Biochemist: The site on this demethylmenaquinone methyltransferase from Nitrososphaeria mixes exposed hydrophobic side chains with polar groups and stretches of open backbone. How does a 64-residue minibinder cover the greasy parts while giving the polar ones partners?

The target sequence is: MYLNDNQPPIILVLDDIHDMDMTMGVKLAQSFFNKNNSRSYDRLVKLATLGQDLIWKKKLVERVPKRSLVLEMACGTGILTSLLKQNYNKVYGIDLTFEYLYELGEKKIDIDSINGSAEFLPFQNGYFDCIVASYLPKYVDLKILVSECQRVLKKKGLLILHDFTYPKRLVYQLVWKIYFRIIKTLWRLDVRWANVFNGLDKLIINNHWDLKINSILESHGFVNIHRQYQTFETSAIISAFKDE

The starting binder is: MLMYEKEFEKYAKESGDKKLEKDVKKIIAKNAGSNSELNRELVEYARKNGVLDPMRESFQKALK

Here is the predicted structure of the unmutated complex.
Amino acid sequence: MYLNDNQPPIILVLDDIHDMDMTMGVKLAQSFFNKNNSRSYDRLVKLATLGQDLIWKKKLVERVPKRSLVLEMACGTGILTSLLKQNYNKVYGIDLTFEYLYELGEKKIDIDSINGSAEFLPFQNGYFDCIVASYLPKYVDLKILVSECQRVLKKKGLLILHDFTYPKRLVYQLVWKIYFRIIKTLWRLDVRWANVFNGLDKLIINNHWDLKINSILESHGFVNIHRQYQTFETSAIISAFKDE
Amino acid sequence: MLMYEKEFEKYAKESGDKKLEKDVKKIIAKNAGSNSELNRELVEYARKNGVLDPMRESFQKALK
Repeated sequence: MYLNDNQPPIILVLDDIHDMDMTMGVKLAQSFFNKNNSRSYDRLVKLATLGQDLIWKKKLVERVPKRSLVLEMACGTGILTSLLKQNYNKVYGIDLTFEYLYELGEKKIDIDSINGSAEFLPFQNGYFDCIVASYLPKYVDLKILVSECQRVLKKKGLLILHDFTYPKRLVYQLVWKIYFRIIKTLWRLDVRWANVFNGLDKLIINNHWDLKINSILESHGFVNIHRQYQTFETSAIISAFKDE
Repeated sequence: MLMYEKEFEKYAKESGDKKLEKDVKKIIAKNAGSNSELNRELVEYARKNGVLDPMRESFQKALK
């Protein structure tokens, strides 16, 4: 019998549960992004978000210093990459899925790309001015991600994370649920995307990356945390600076 | 494009560590159909076996 009179070992047990969540997130990402849907991704994300994807990414890029050395994590097909290059940034991109990087290559963007894991970055300490990611936080262990970002960022370097969020206000939650019912219906017969939309809403509802990220950032020496919710709280852009 | 599969295999071969080379080849063979699972498993293997930092140095040279 574990008495619980001073049961903080539970904290250590709960950290083990975190490892299980990371494994599930990566498996979901693997099932969602593959060779069957890489060619249709750009059109799909535009239609499914009702054009909001580009608006959110433009807001993200507004925060990126011009002419800086940038790491783009989960760069995918290069939608955000294209925007970063318009500001004369030097960009390294990393993505887990080879077929998405292939589509990026077809765009002929001047970027150095890496097929690898954002949870292990192949760069020396203090290398980047800015790190950005769109649609990544829900798939990864945030502690591992933030630790690697902190390591490769220069002093006073900027980290910007963007992903879907589950709205906080009840009215927005109802609209969000209607939205997801519509997109599941519209793509119910599309073998490339039906699996994604059938799983994406539960992932967003249960992930809470936007609620968890502040304490993780603070514990890794990030300061000046800025949080901006978009489009009725259906996504968030959260940024922070690496302390001196 | 740098690919973790190719760079990890190169590192293992050049290291002279036959166990490392054997294990890396097994991981690559096991995951031949899933590039994203391959990348994840290679990183986990490197973490568990204490070769994460030397691998990072090797990968960074390949990028330069």

Structural biologist: We can follow that one swap at a time, comparing each mutant with the working design, the best so far. The structures are all predicted, and each verdict on binding is computed from them, not measured.

Biochemist: If the binder carries Y4T, does it lose grip on the target?

Structural biologist: Yes, its predicted grip loosens sharply, and no reliable pose emerges. Binder Tyr4, in the first helix, lies against target Ile114, Gly116, Ser117, Phe120 and Pro122, and hydrogen-bonds to the backbones of Asn115 and Phe120. Threonine is probably too short to span that surface.

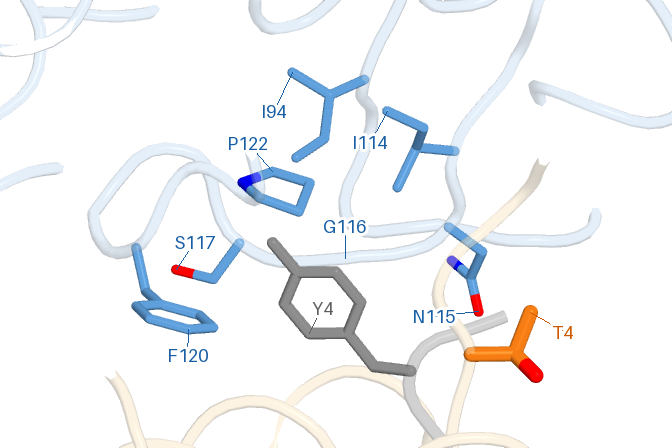
Y4T laid onto the earlier pose, with the old side chain gray, the new one orange and target residues, including Ile114, Phe120 and Pro122, blue. These views use one predicted model apiece and draw its polar contacts as dashes; only those that persist from model to model count as bonds in the text.

Biochemist: Does G33D damage binding?

Structural biologist: It doesn't; predicted binding is stable. Neither glycine nor aspartate at this binder loop position keeps a steady contact with the target, so the new charge presumably has little to act on. The starting design stays.

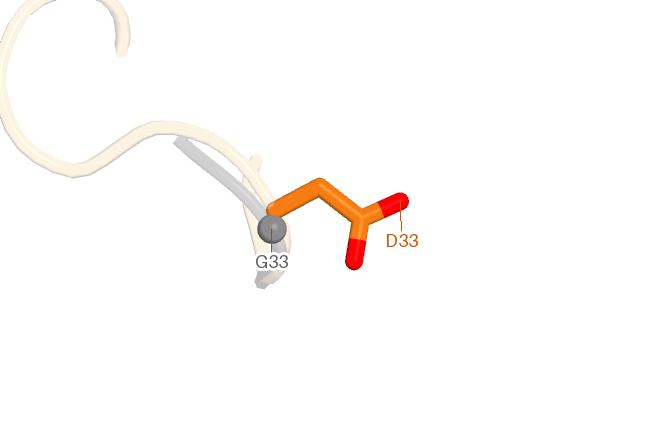
G33D, with no target residue close enough to be drawn.

Biochemist: How would you characterise R56S?

Structural biologist: Very unfavourable: predicted binding suffers badly, with no dependable pose. Binder Arg56, in the fourth helix, forms a salt bridge with target Glu148, hydrogen-bonds to the Leu121 backbone and rests against Phe120, Pro122, Phe123 and Arg151, despite that last residue's like charge. Serine lacks both the reach and the charge, which likely explains the loss.

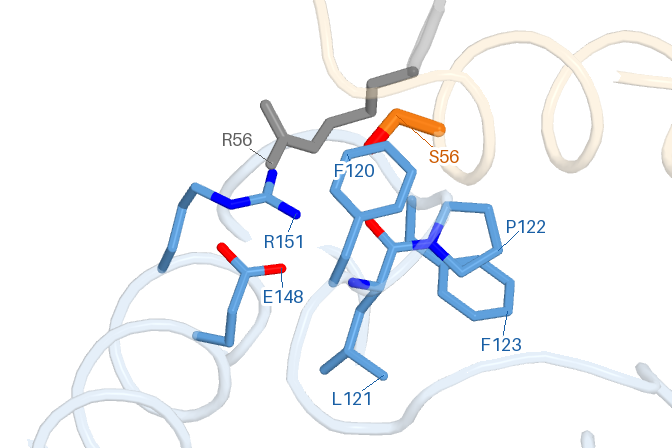
R56S laid onto the earlier pose, near target Phe120, Leu121, Glu148 and Arg151.

Biochemist: Quick check on L2F: gain, loss or wash?

Structural biologist: A predicted gain, so Phe2 enters the working design. Like leucine, this binder loop residue pairs its backbone with target Ser113 and Asn115 and leans on Ile114; the ring may cover that side chain better. Elsewhere, binder Asn39 gains a hydrogen bond to the target's Leu96 backbone and binder Met55 reaches target Phe120, while binder Ser36 lets go of target Gln30.

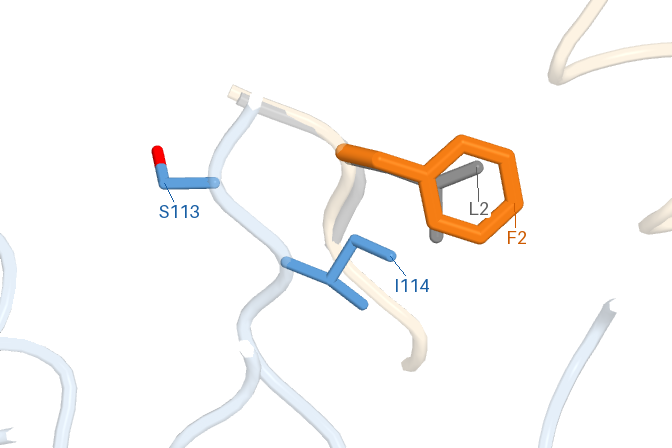
L2F beside target Ser113 and Ile114.

Biochemist: How does Q60G alter the way the binder recognises the target?

Structural biologist: Predicted recognition worsens. Binder Gln60, in the fourth helix, hydrogen-bonds to the target's Phe123 backbone and lies against Phe123 and Gln124. Glycine only grazes target Pro122, and may also destabilise the helix. Binder Asn39 loses its bonds to target Leu96 and Asn115 too.

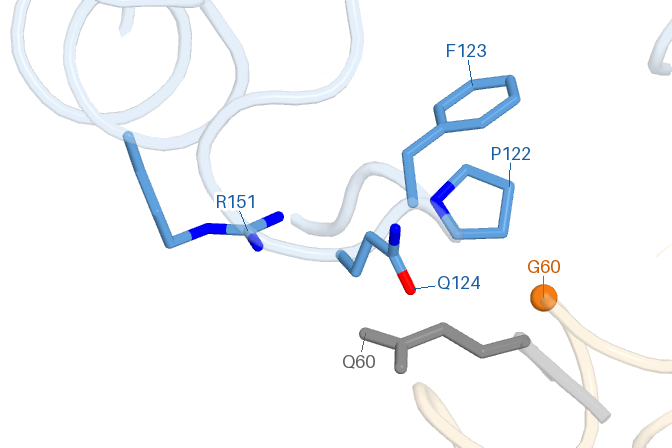
Q60G near target Pro122, Phe123 and Gln124.

Biochemist: Would M1H cost the binder grip?

Structural biologist: Yes, the modelled grip loosens. Binder Met1 sits against target Phe98 and Leu101. Histidine keeps both contacts and adds a hydrogen bond to target Ser113, but binder Met55 loses target Phe120. A flexible, nonpolar chain may suit this greasy patch better than a polar ring.

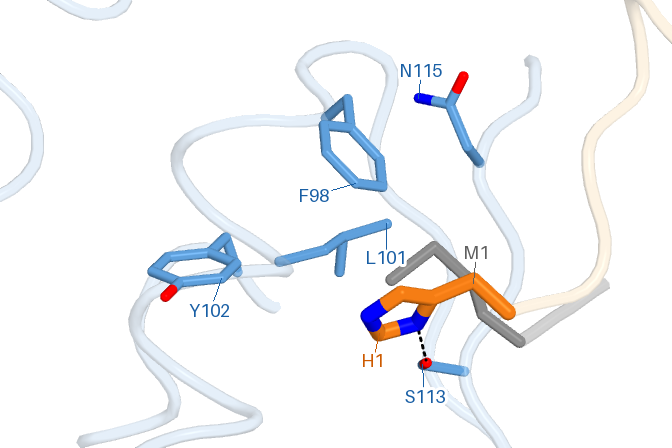
M1H beside target Phe98, Leu101 and Ser113.

Biochemist: Assess whether F2W harms binding.

Structural biologist: It does; predicted binding suffers. Tryptophan retains the backbone pairing and the contact with target Ile114, but the binder shifts. Its Tyr4 loses packing against target Ile114, Asn115 and Ser117, while its Asn35 picks up target Leu96. The larger ring seems to be accommodated at its neighbour's expense.

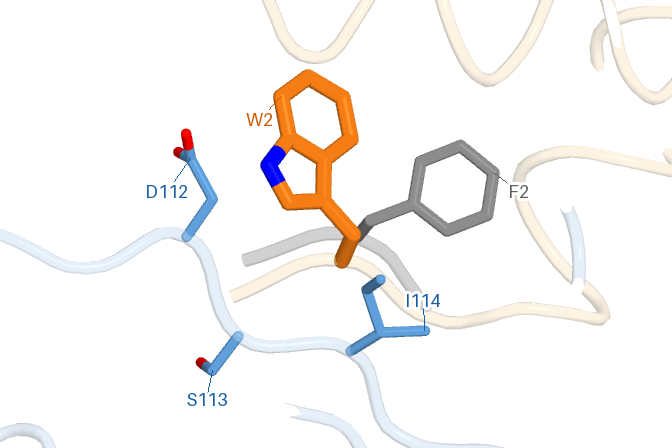
F2W near target Asp112, Ser113 and Ile114.

Biochemist: Characterise the effect of Y4L.

Structural biologist: Unfavourable: predicted binding suffers, though a pose survives. Leucine keeps only the backbone hydrogen bond with target Asn115, giving up tyrosine's broad packing and its bond to the Phe120 backbone. The binder shifts, and a new salt bridge from its Glu37 to target Lys27 doesn't make up the difference. Taken with threonine, this suggests the position needs tyrosine's long, flat, hydroxyl-tipped shape.

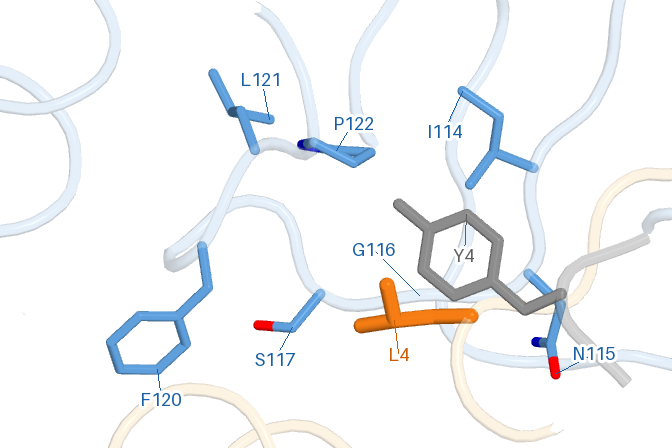
Y4L near target Ile114, Asn115, Phe120 and Pro122.

Biochemist: And F59Y: gain, loss or wash?

Structural biologist: A large predicted loss, leaving no trustworthy pose. Binder Phe59, in the fourth helix, nestles against target Phe120 and Pro122. Tyrosine adds only a hydroxyl, so I infer that this nonpolar contact offers it either no room or no hydrogen-bond partner.

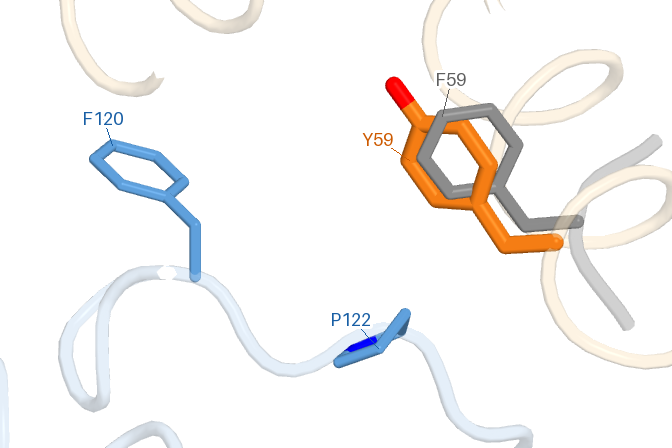
F59Y beside target Phe120 and Pro122.

Biochemist: What does R56Q do to recognition?

Structural biologist: It worsens in the prediction. Glutamine still touches target Phe120 and bonds to the Leu121 backbone, but loses the Glu148 salt bridge and the contact with Arg151. Unlike serine it preserves a pose, suggesting that length and hydrogen bonding do part of arginine's job and charge adds to it.

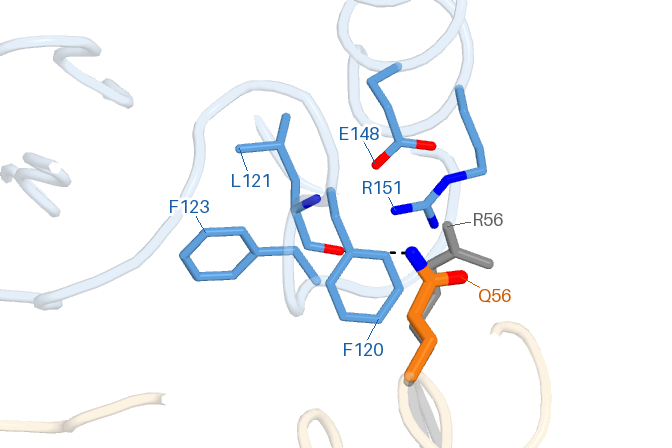
R56Q near target Phe120, Leu121, Glu148 and Arg151.

Biochemist: With N39Y, would the binder lose grip?

Structural biologist: No, its predicted grip stays about the same. Binder Asn39, in the third helix, hydrogen-bonds to target Asn115 and the Leu96 backbone. Tyrosine instead lies against Leu96, Gly116 and Ser117 and bonds to the Asn115 backbone. The pose shifts and binder Tyr4 loses some packing, so the changes appear to cancel. The working design keeps asparagine.

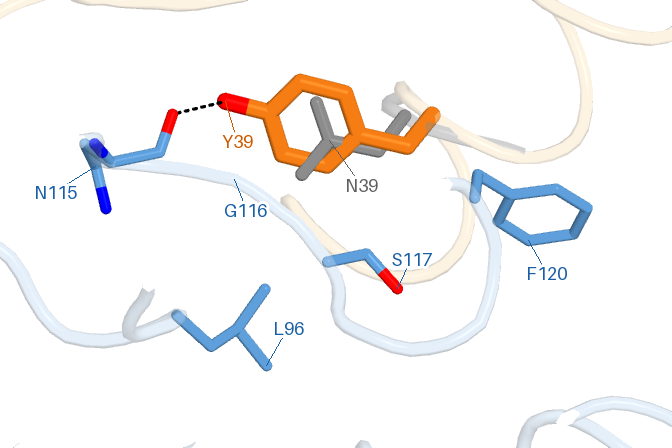
N39Y with the old binder laid onto the new pose, near target Leu96, Asn115, Gly116 and Ser117.

Biochemist: Does E37I damage binding?

Structural biologist: It doesn't; predicted binding improves, and Ile37 joins Phe2 in the working design. Binder Glu37, in the third helix, hydrogen-bonds to target Gln30, whereas isoleucine merely brushes target Val26. The contacts don't explain the gain, though removing a charge beside a nonpolar residue might help.

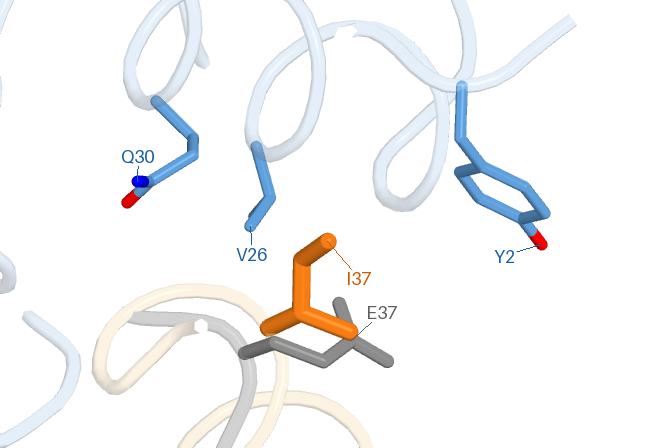
E37I near target Tyr2, Val26 and Gln30.

Biochemist: How would you describe the effect of F2Y?

Structural biologist: Unfavourable: predicted binding suffers. The backbone pairing with target Ser113 and Asn115 remains, but the contact with Ile114 goes. Perhaps the hydroxyl draws the ring toward water. Among the residues tried at binder position 2, phenylalanine seems to balance size and hydrophobicity best.

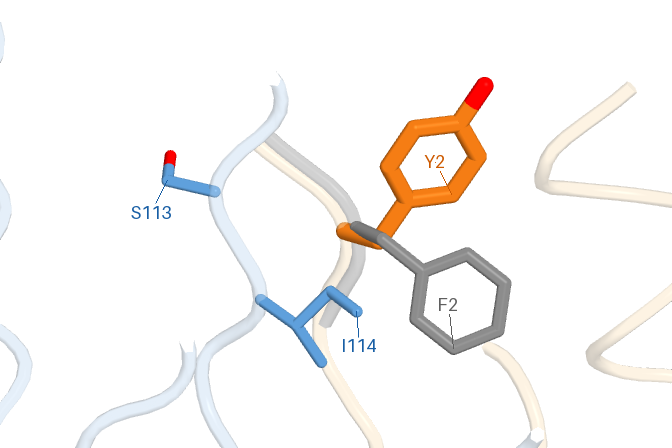
F2Y beside target Ser113 and Ile114.

Biochemist: Quick check on S36L: gain, loss or wash?

Structural biologist: A heavy predicted loss, with no credible pose. In the working design, binder Ser36, in the third helix, tucks against target Gln30 and hydrogen-bonds to it and to Thr97. Leucine's side chain can make neither bond and is probably too bulky for the space.

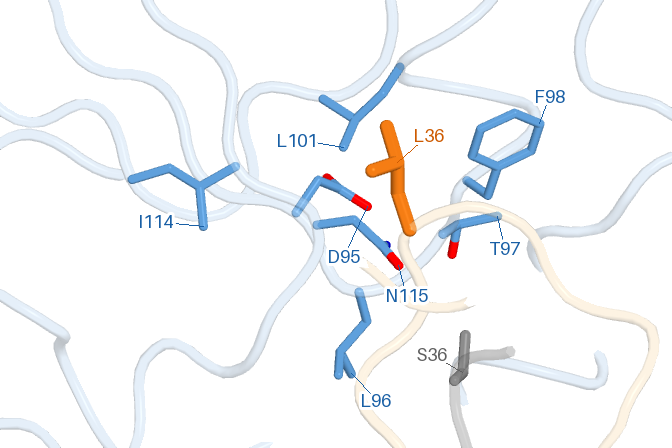
S36L laid onto the earlier pose, near target Leu96, Thr97, Phe98 and Asn115.

Biochemist: How does S34G alter recognition?

Structural biologist: Predicted recognition worsens greatly, and again no pose is convincing. Binder Ser34 only skims target Gln30, so its contacts don't account for this. A second glycine next to binder Gly33 might make the loop leading into the third helix too floppy.

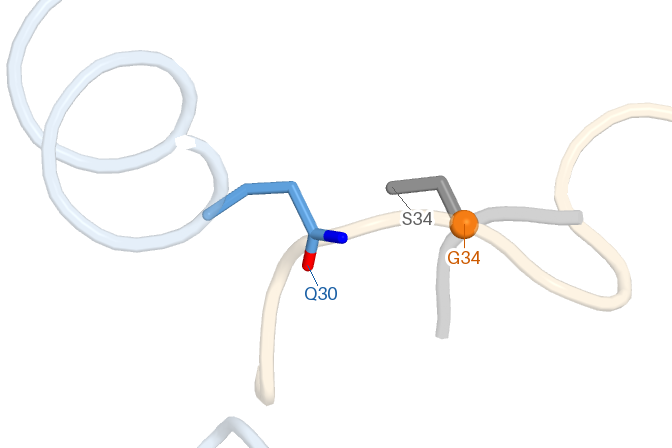
S34G laid onto the earlier pose, near target Gln30.

Biochemist: If the binder takes V43I, does it lose grip?

Structural biologist: No, its predicted grip tightens greatly, and the swap is kept. Valine and isoleucine at this position in the binder's third helix both meet target Phe120, and binder Arg40 now also reaches target Thr23. The extra carbon plausibly fills space against the ring, though the contacts change little for so large an effect.

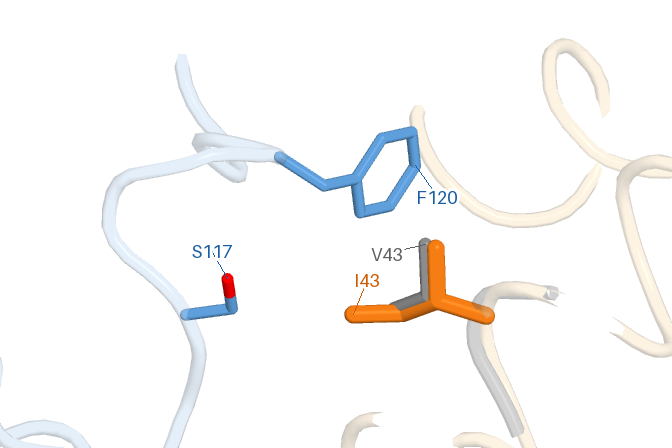
V43I beside target Ser117 and Phe120.

Biochemist: Which design comes out best overall?

Structural biologist: The one with L2F+E37I+V43I. It has a confidently modelled interface and is predicted to bind far better than the start.

Its sequence is: MFMYEKEFEKYAKESGDKKLEKDVKKIIAKNAGSNSILNRELIEYARKNGVLDPMRESFQKALK

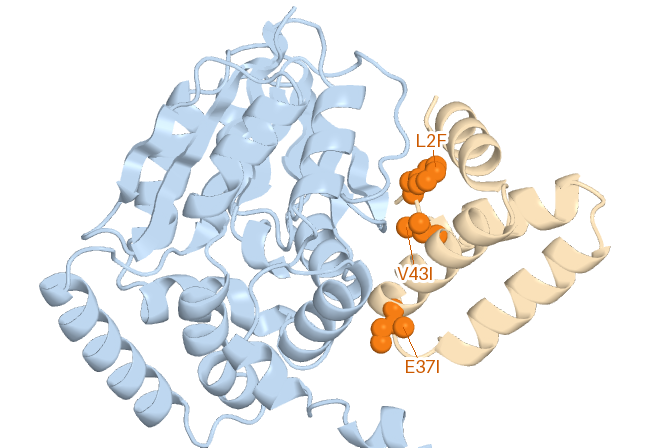
The whole final complex, with the target pale blue, the binder pale orange and the side chains that differ from the start as orange spheres.

Biochemist: So what does this target want from a binder?

Structural biologist: The predictions favour close nonpolar cover around target Phe120 and Pro122. Binder Ile43, Leu52, Met55 and Phe59 gather on Phe120, while Tyr4, Phe59 and Leu63 meet Pro122. Along the target's strand, they favour backbone pairing through binder positions 2 and 4, with phenylalanine at 2 and tyrosine at 4, and methionine at 1 against target Phe98 and Leu101.

The favoured polar anchors on the binder are Arg56, reaching target Glu148 and the Leu121 backbone, Gln60 at the target's Phe123 backbone, and a small hydrogen-bonding Ser36. Binder positions 33 and 39 tolerate the swaps tried, and 37 does better with isoleucine than glutamate.

The models argue against shortening the binder's side chains at 4, 56 or 60, adding a hydroxyl to its rings at 2 or 59, and using histidine at 1, tryptophan at 2, leucine at 36 or glycine at 34.